# Antibody mutations against the YukD protein

The target is YukD, a protein of the WXG100 secretion system (Wss) from Lachnospiraceae.

Target sequence (residues cited without a prefix): MDIEVPLQITVNELLHALNQGLNLGIDLTDMSQCYLVSENPIALLKGDTLLEEYGIHDGTKICFNR

Starting antibody Fv (heavy chain H: and light chain L:, each numbered sequentially): VH: QVQLVQSGAEVKKPGSSVKVSCKASGGSVNDYVISWVRQAPGQGLEWMGWIVPFFDTTNYAQKFQGRVIITADESSNTAYMELNSLKSEDTAVYYCAKSRLHVAPPSGGLYMLAFDIWGQGTMVTVSS VL: DIVLTQTPLSLPVSLGDQASISCRSSQSLVASDGVNFLHWYLQKPGQSPKLLIYKASNRYSGVPDRFSGSGSGTDFTLKISRVEAEDLGVYFCSQTFDLYSPTFGAGTKLELK

Folding the sequences together gives this model.
């Protein structure tokens, strides 16, 4: 998915924004639901790590479901 | 560059339904927000609803709630808008339009960006 | 719903004139990061709308530099420094600040005197 995000937020903050803004019904206390996957670079995005620490940039895709 | 190509014009009777298609090329509908916007002859623009195909979530303008169904099909890279119980005042050009989401710090508020690519429009005429 | 009020509704011009169009919002359109979710479109006769300005002041790709947008919060302006024939049509402002109810202004028709 192509979204405009600041790099100075955590993955949990991004997940919260998507969950609340789109009413996704994700239980953010359930760690098995609290991750995203990126492409270019390929990474598992989770926790309180800032997006910039994963090398996220223009052209990085964000994937949900894993 | 993404392009959106819509299905052809339709003439409908009051009480019937219409389903307009919006096929994307140069990108995947799963990457974007797809909105439907209509324009009655000589009138302004009226947003009807959006779909975020990636999350399979929709939102409809209150005016159309219960009459509009917006869907997307990833395999055909096509979004659809169905409007039921047509009335003469539904006569309009119907557009699909693409946008993206924006996350604003610090609390991570979620916003929609501008409609940067529009389909060519589909005229729907409702007459007896 | 957020109401956008455009003035004027009709703007007669001669080619080469400056043109200025106002859009006022019933509520603030600026988010906590300073971004204004107010955009401008041009619809030429028989065509779909085309994005001109996004986030109040940014020209979309391919838009000539004679177009400029300004303003913040509730009060926004689109300016055309020298009107050309290809600029004629209806200009709409639009807000996407409300994710659940984007809205449009009523439009300003830019037309020859």
């Amino acid at each position: 998915m192509d979204i405009e995000v600041p790099l100075q937020i955590t993955v949990n903050e991004l997940l919260h924004a998507l969950n609340q803004g789109l009413n996704l019904g994700i239980d953010l206390t359930d760690m098995s639901q609290c991750y995203l996957v990126s492409e270019n670079p390929i990474a598992l995005l989770k926790g309180d790590t800032l997006l910039e620490e994963y090398g996220i940039h223009d052209g990085t895709k964000i994937c949900f479901n894993r | 560059q993404v392009q959106l190509v819509q299905s052809g014009a339709e003439v409908k009777k009051p009480g019937s339904s219409v389903k307009v298609s919006c096929k994307a090329s140069g990108g995947s509908v799963n990457d974007y927000v797809i909105s439907w916007v209509r324009q009655a002859p000589g009138q302004g623009l009226e947003w009807m609803g959006w779909i975020v195909p990636f999350f399979d979530t929709t939102n409809y303008a209150q005016k159309f709630q219960g009459r509009v169904i917006i869907t997307a099909d990833e395999s055909s890279n096509t979004a659809y808008m169905e409007l039921n119980s047509l009335k003469s005042e539904d006569t309009a050009v119907y557009y699909c339009a693409k946008s993206r989401l924006h996350v604003a710090p610090p609390s991570g508020g979620l916003y929609m960006l501008a409609f940067d690519i529009w389909g060519q429009g589909t005229m729907v005429t409702v007459s007896s | 719903d957020i109401v956008l009020t455009q003035t004027p509704l009709s703007l007669p011009v001669s080619l080469g004139d400056q043109a200025s169009i106002s859009c006022r919002s019933s509520q603030s359109l600026v988010a906590s990061d300073g971004v204004n979710f107010l955009h401008w479109y041009l619809q030429k006769p028989g065509q779909s709308p085309k994005l001109l300005i996004y986030k109040a002041s940014n020209r979309y790709s391919g838009v000539p530099d004679r177009f400029s947008g300004s303003g913040s919060g509730t009060d926004f302006t689109l300016k055309i420094s020298r009107v050309e024939a290809e600029d004629l049509g209806v200009y709409f402002c639009s807000q996407t600040f409300d994710l659940y109810s984007p809205t449009f202004g009523a439009g300003t028709k830019l037309e020859l005197k």

All structures and effects on binding described here are computed, not measured.

## The rim of the interface

Round 1. What do H:D31S and L:Y100A do to the starting design, our first reference?

Prediction: The pair is computed to be neutral. H:Ser31 keeps the backbone hydrogen bond to Asp2 but loses the salt bridge to Lys61, and L:Ala100 gives up tyrosine's hydrogen bond and packing with Gly21. Neither side chain appears essential. The reference stays.

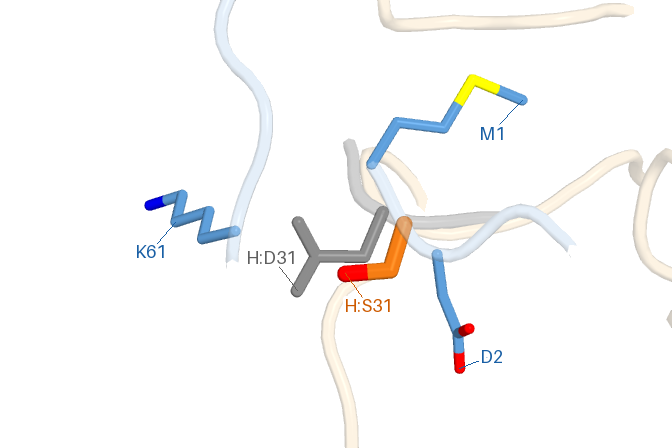
H:D31S beside target Met1, Asp2 and Lys61, with the old side chain gray, the new one orange and target residues blue. In every panel, a dashed line is a polar contact in that particular model; the text counts only contacts that most of the models share.

Round 2. How do H:P105Y and L:L99I fare together?

Prediction: They are predicted to be tolerated, without displacing the reference. In CDR-H3, the larger H:Tyr105 extends proline's contact with Pro6 to Ile9. In CDR-L3, H-chain gains are accompanied by a shift: L:Ile99 leaves Gly21 and only grazes Leu22.

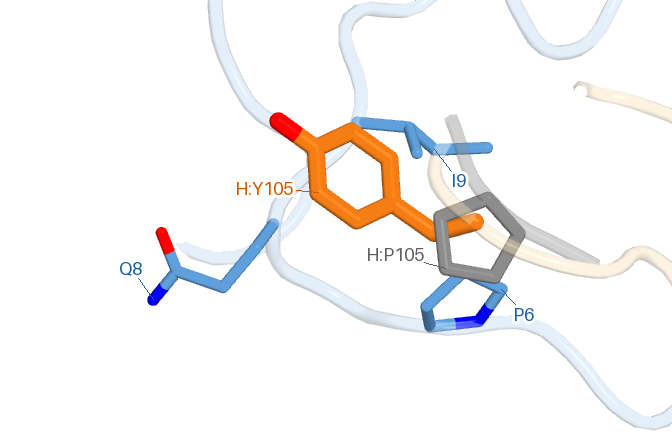
H:P105Y with target Pro6, Gln8 and Ile9.

Round 3. What follows from L:Y100I alone?

Prediction: The computed effect is neutral, and the reference stands. Isoleucine has no hydroxyl to offer the Gly21 backbone and makes no lasting contact, which suggests that tyrosine's bond contributes little.

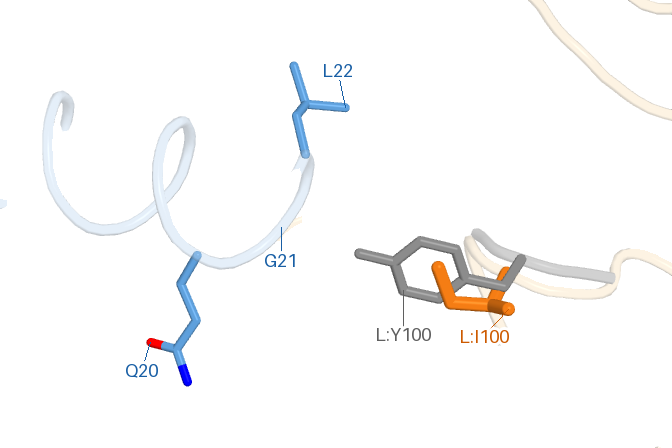
L:Y100I near target Gln20, Gly21 and Leu22.

## Around target Met1, Glu4 and Gly21

Round 4. What happens with H:F54W and H:L113V?

Prediction: This combination is predicted to be tolerated but is not kept. In CDR-H2, H:Trp54 still lies against Met1 and Cys63, yet loses Phe64 despite its larger ring. The shorter H:Val113 all but withdraws from Glu4.

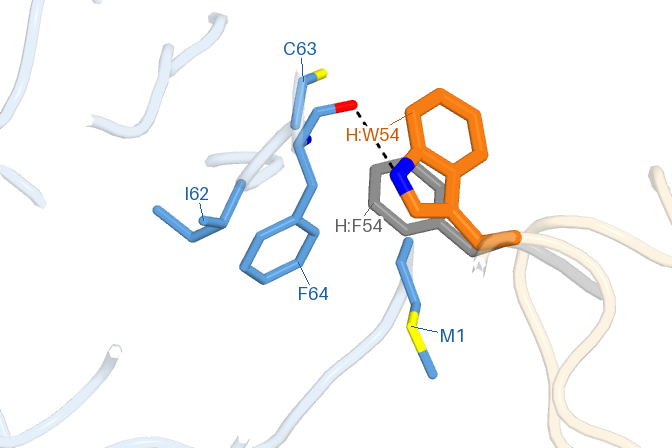
H:F54W with target Met1, Cys63 and Phe64.

Round 5. How does the design respond to H:F55L and L:K55L?

Prediction: The pair is predicted to be severely damaging and is discarded. In the reference, H:Phe55 fills a hydrophobic patch of Met1, Leu18, Leu22, Leu24 and Phe64, while L:Lys55 forms a salt bridge with Glu4. The mutant cannot be placed reliably on the target. Poorer filling, lost charge pairing or both could be responsible.

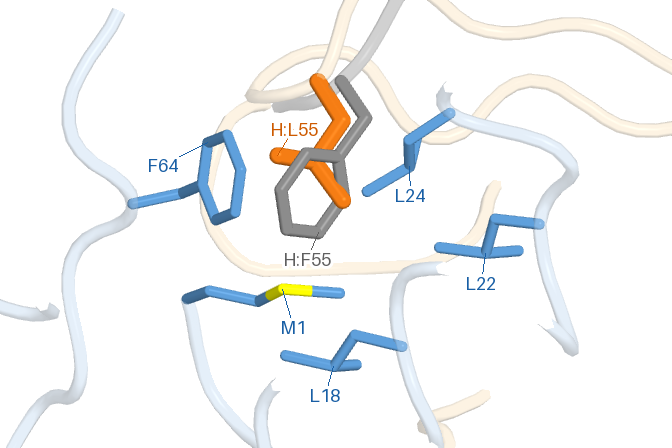
H:F55L with target Met1, Leu18, Leu22, Leu24 and Phe64.

Round 6. What does L:L99I do by itself?

Prediction: It is computed to be neutral, so the reference remains. Leucine rests on Gly21, whereas its β-branched isomer finds no stable contact. That packing seems dispensable.

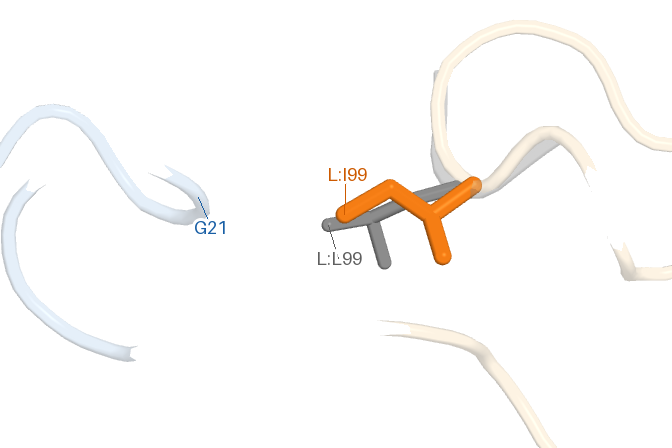
L:L99I near target Gly21.

## The CDR-H3 loop

Round 7. What comes of combining H:P105Y with H:G108V?

Prediction: The pair is computed to be favorable and becomes the reference. H:Tyr105 spreads from Pro6 across Gln8 and Ile9. Where glycine only brushed Ala17, H:Val108 lightly touches Ile9 and Glu13 too. Broader coverage plausibly helps. The tyrosine brought no gain in round 2, but valine is never tested alone, so the credit stays with the pair.

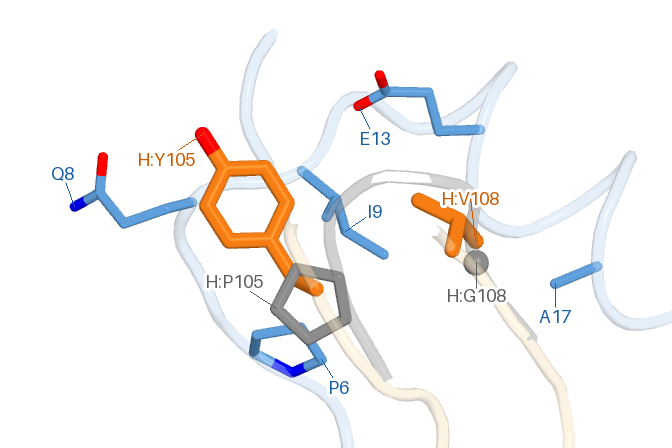
H:P105Y and H:G108V with target Pro6, Gln8, Ile9, Glu13 and Ala17.

Round 8. What is the effect of H:L110I?

Prediction: The swap is predicted to be tolerated, leaving the reference in place. Isoleucine keeps Leu18 and Gly21 but loses Leu22, as does H:Val52. This helical surface apparently accepts more than one aliphatic shape.

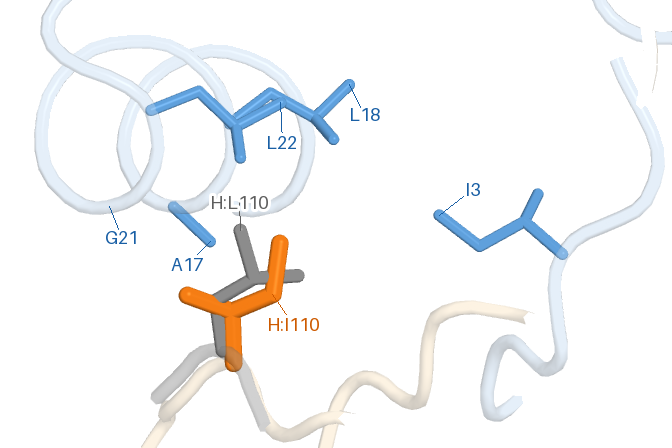
H:L110I with target Leu18, Gly21 and Leu22.

Round 9. Where do H:R100Y and H:Y105F lead?

Prediction: Together they are computed to be unfavorable and are dropped. H:Tyr100 lies against Asp2 and Glu4 but cannot replace arginine's salt bridges to them, and H:Asp31 now sits close to the like-charged Asp2. H:Phe105, lacking the hydroxyl, keeps Pro6 and Ile9 but loses Gln8. Either mutation could carry the cost.

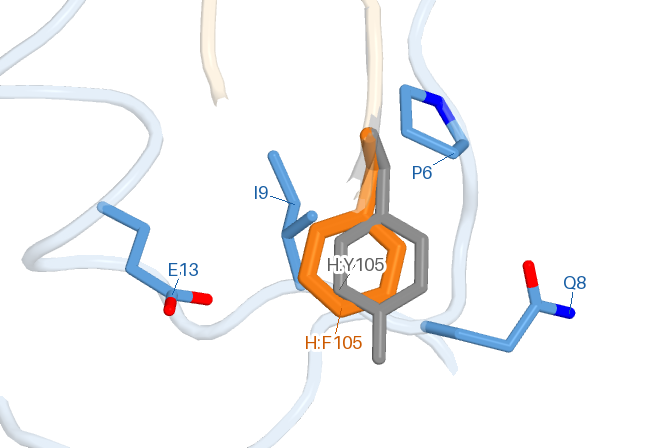
H:Y105F with target Pro6, Gln8 and Ile9.

## The target's two ends

Round 10. What results from H:Y32R with L:Y100T?

Prediction: The outcome is computed to be neutral, and neither is kept. H:Arg32 turns packing on Asp2 into a salt bridge, while L:Thr100 loses tyrosine's hydrogen bonds to the Gln20 and Gly21 backbone. Since earlier replacements of that tyrosine cost little, the added charge pair probably offers little.

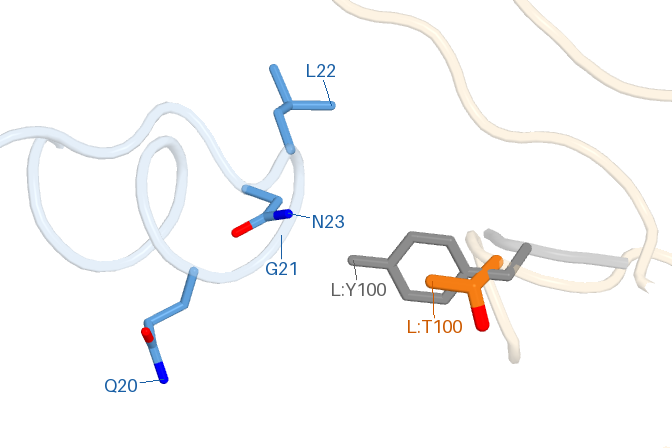
L:Y100T near target Gln20, Gly21 and Leu22.

Round 11. How do H:R100I and H:L113V compare with the reference?

Prediction: They are predicted to be tolerated but do not replace it. H:Ile100 packs against Asp2 and Glu4 without salt bridges, and H:Val113 again scarcely reaches Glu4. H:Asp31 approaches Asp2 as in round 9, so the lost charge alone seems insufficient to explain that round's decline.

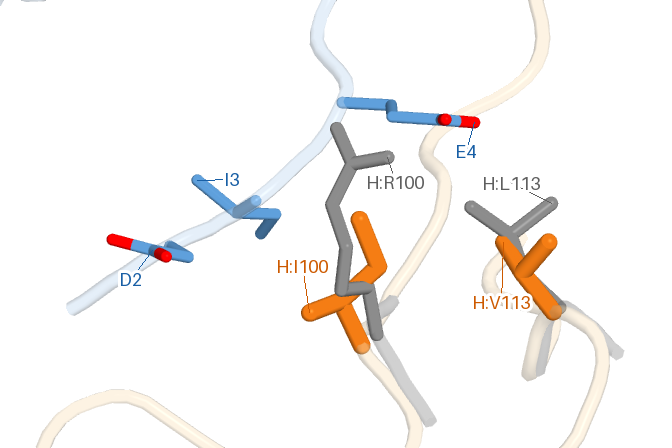
H:R100I and H:L113V with target Asp2, Ile3 and Glu4.

Round 12. What about H:D31E with H:F54V?

Prediction: No appreciable change is computed, and the reference holds. H:Glu31 retains the backbone bond to Asp2 but, though still acidic, loses the Lys61 salt bridge. The small H:Val54 reaches only Met1, giving up Cys63 and Phe64. An aromatic ring seems unnecessary there.

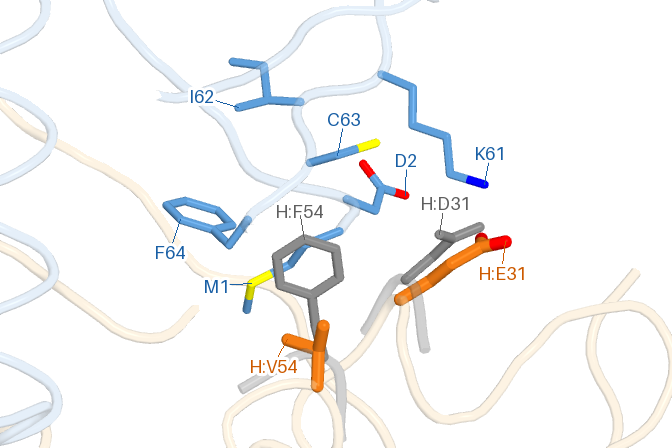
H:D31E and H:F54V with target Met1, Asp2, Lys61, Cys63 and Phe64.

Round 13. What does H:F54Q do?

Prediction: It is predicted to be advantageous and joins the reference. Glutamine preserves the packing on Met1 and Cys63, and replaces the ring's contact with Phe64 by a hydrogen bond to that residue's backbone. Phenylalanine, tryptophan and valine make no such bond here, so it is a likely source of the gain.

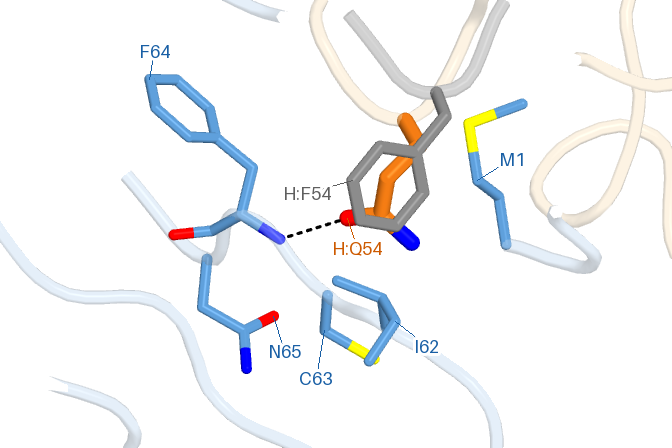
H:F54Q with target Met1, Cys63 and Phe64.

## The target helix and nearby loops

Round 14. What happens when H:V52T accompanies L:L99F?

Prediction: The result is computed to be unfavorable, and both are set aside. The more polar H:Thr52 loses valine's packing on Met1 and only skims Leu22, while L:Phe99 moves from Gly21 onto Leu22. H:Thr57 also loses its hydrogen bond to the Leu22 backbone and its packing on Leu22 and Leu24. A disturbed CDR-H2 fit is plausible, though either mutation could cause it.

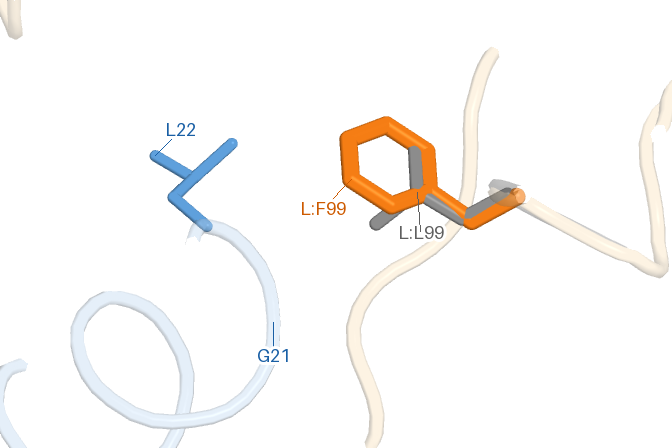
L:L99F with target Gly21 and Leu22.

Round 15. How does H:L110V fare?

Prediction: Valine is predicted to be tolerated, and the reference is unchanged. The shorter side chain keeps Gly21 and trades Leu18 and Leu22 for Ala17. Several CDR-H2 residues stop packing on Leu22, perhaps offset by H:Val103 reaching Leu14 and H:Val108 reaching Ala17.

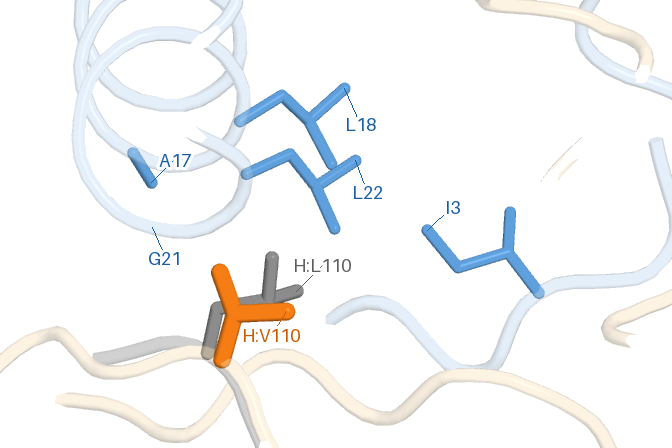
H:L110V with target Ala17, Leu18, Gly21 and Leu22.

Round 16. What do H:A104D and H:M112L bring?

Prediction: This pair is computed to be favorable and is carried forward. Neither original residue has a lasting target contact; afterwards H:Asp104 merely grazes Pro6 and H:Leu112 still has none. Their own contacts do not explain the gain. H:Val108 now packs on Ile9 and Glu13, which may reflect a change in loop shape.

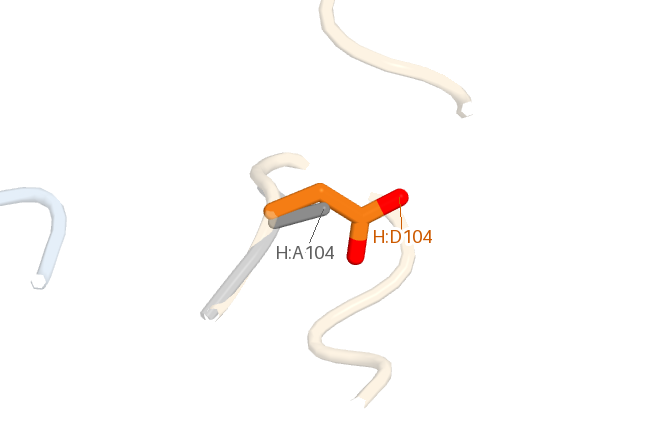
H:A104D, with no target residue near enough to be drawn.

Round 17. What is the effect of H:Y32W and L:Y100Q?

Prediction: They are computed to be neutral and are not adopted. The bulkier H:Trp32 leaves Asp2 and just brushes Met1. L:Gln100 keeps the hydrogen bond to the Gly21 backbone without tyrosine's packing. Both positions again look permissive.

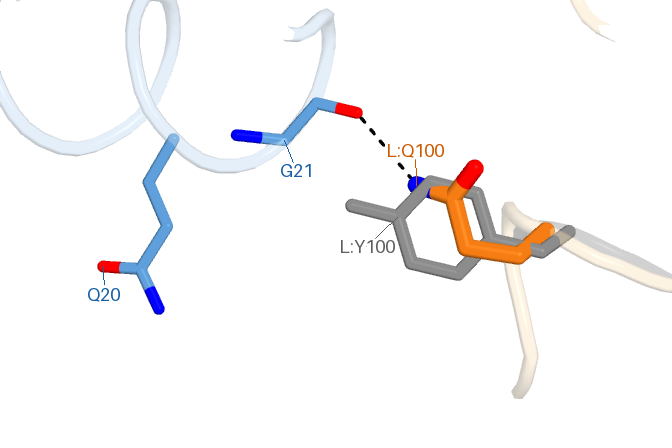
L:Y100Q with target Gln20 and Gly21.

## The whole interface

The best design is the reference from round 16, carrying H:F54Q, H:A104D, H:P105Y, H:G108V and H:M112L. It is predicted to bind far better than the start, with moderate confidence in the modelled interface.

Final sequence: VH: QVQLVQSGAEVKKPGSSVKVSCKASGGSVNDYVISWVRQAPGQGLEWMGWIVPQFDTTNYAQKFQGRVIITADESSNTAYMELNSLKSEDTAVYYCAKSRLHVDYPSVGLYLLAFDIWGQGTMVTVSS VL: DIVLTQTPLSLPVSLGDQASISCRSSQSLVASDGVNFLHWYLQKPGQSPKLLIYKASNRYSGVPDRFSGSGSGTDFTLKISRVEAEDLGVYFCSQTFDLYSPTFGAGTKLELK

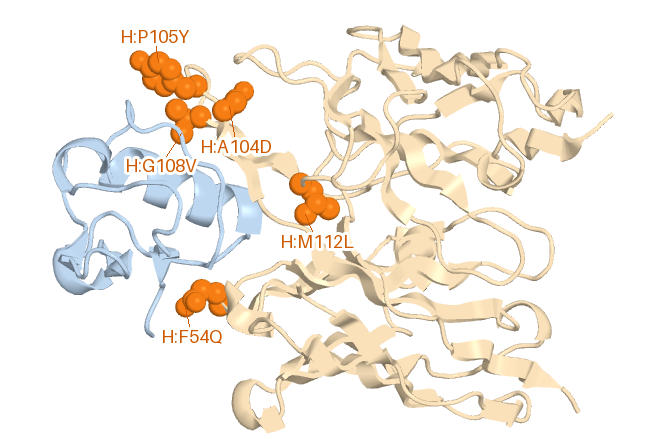
The final complex, with the target pale blue, the binder pale orange and side chains that differ from the start as orange spheres.

The predictions favor a binder that holds the target's N-terminal segment through backbone hydrogen bonds, from H:Asp31 to Asp2 and from H:Leu101 and H:Val103 to Glu4. It also covers the hydrophobic patch around Met1 and Leu22 with nonpolar side chains, notably H:Phe55, H:Val52 and H:Leu101.

Around that core, they favor glutamine at H:54, able both to pack and to bond with the Phe64 backbone. They also favor tyrosine at H:105 together with valine at H:108, covering Pro6, Gln8, Ile9 and Glu13, and the pairing of H:Asp104 with H:Leu112. H:110 accepts leucine, isoleucine or valine, while H:31, H:32, H:113 and L:100 tolerate substitution without evident gain.

The combinations to avoid, on these predictions, are H:R100Y with H:Y105F, H:V52T with L:L99F and, above all, H:F55L with L:K55L. Keeping both the aromatic ring in the hydrophobic patch and the lysine beside Glu4 is the cautious choice.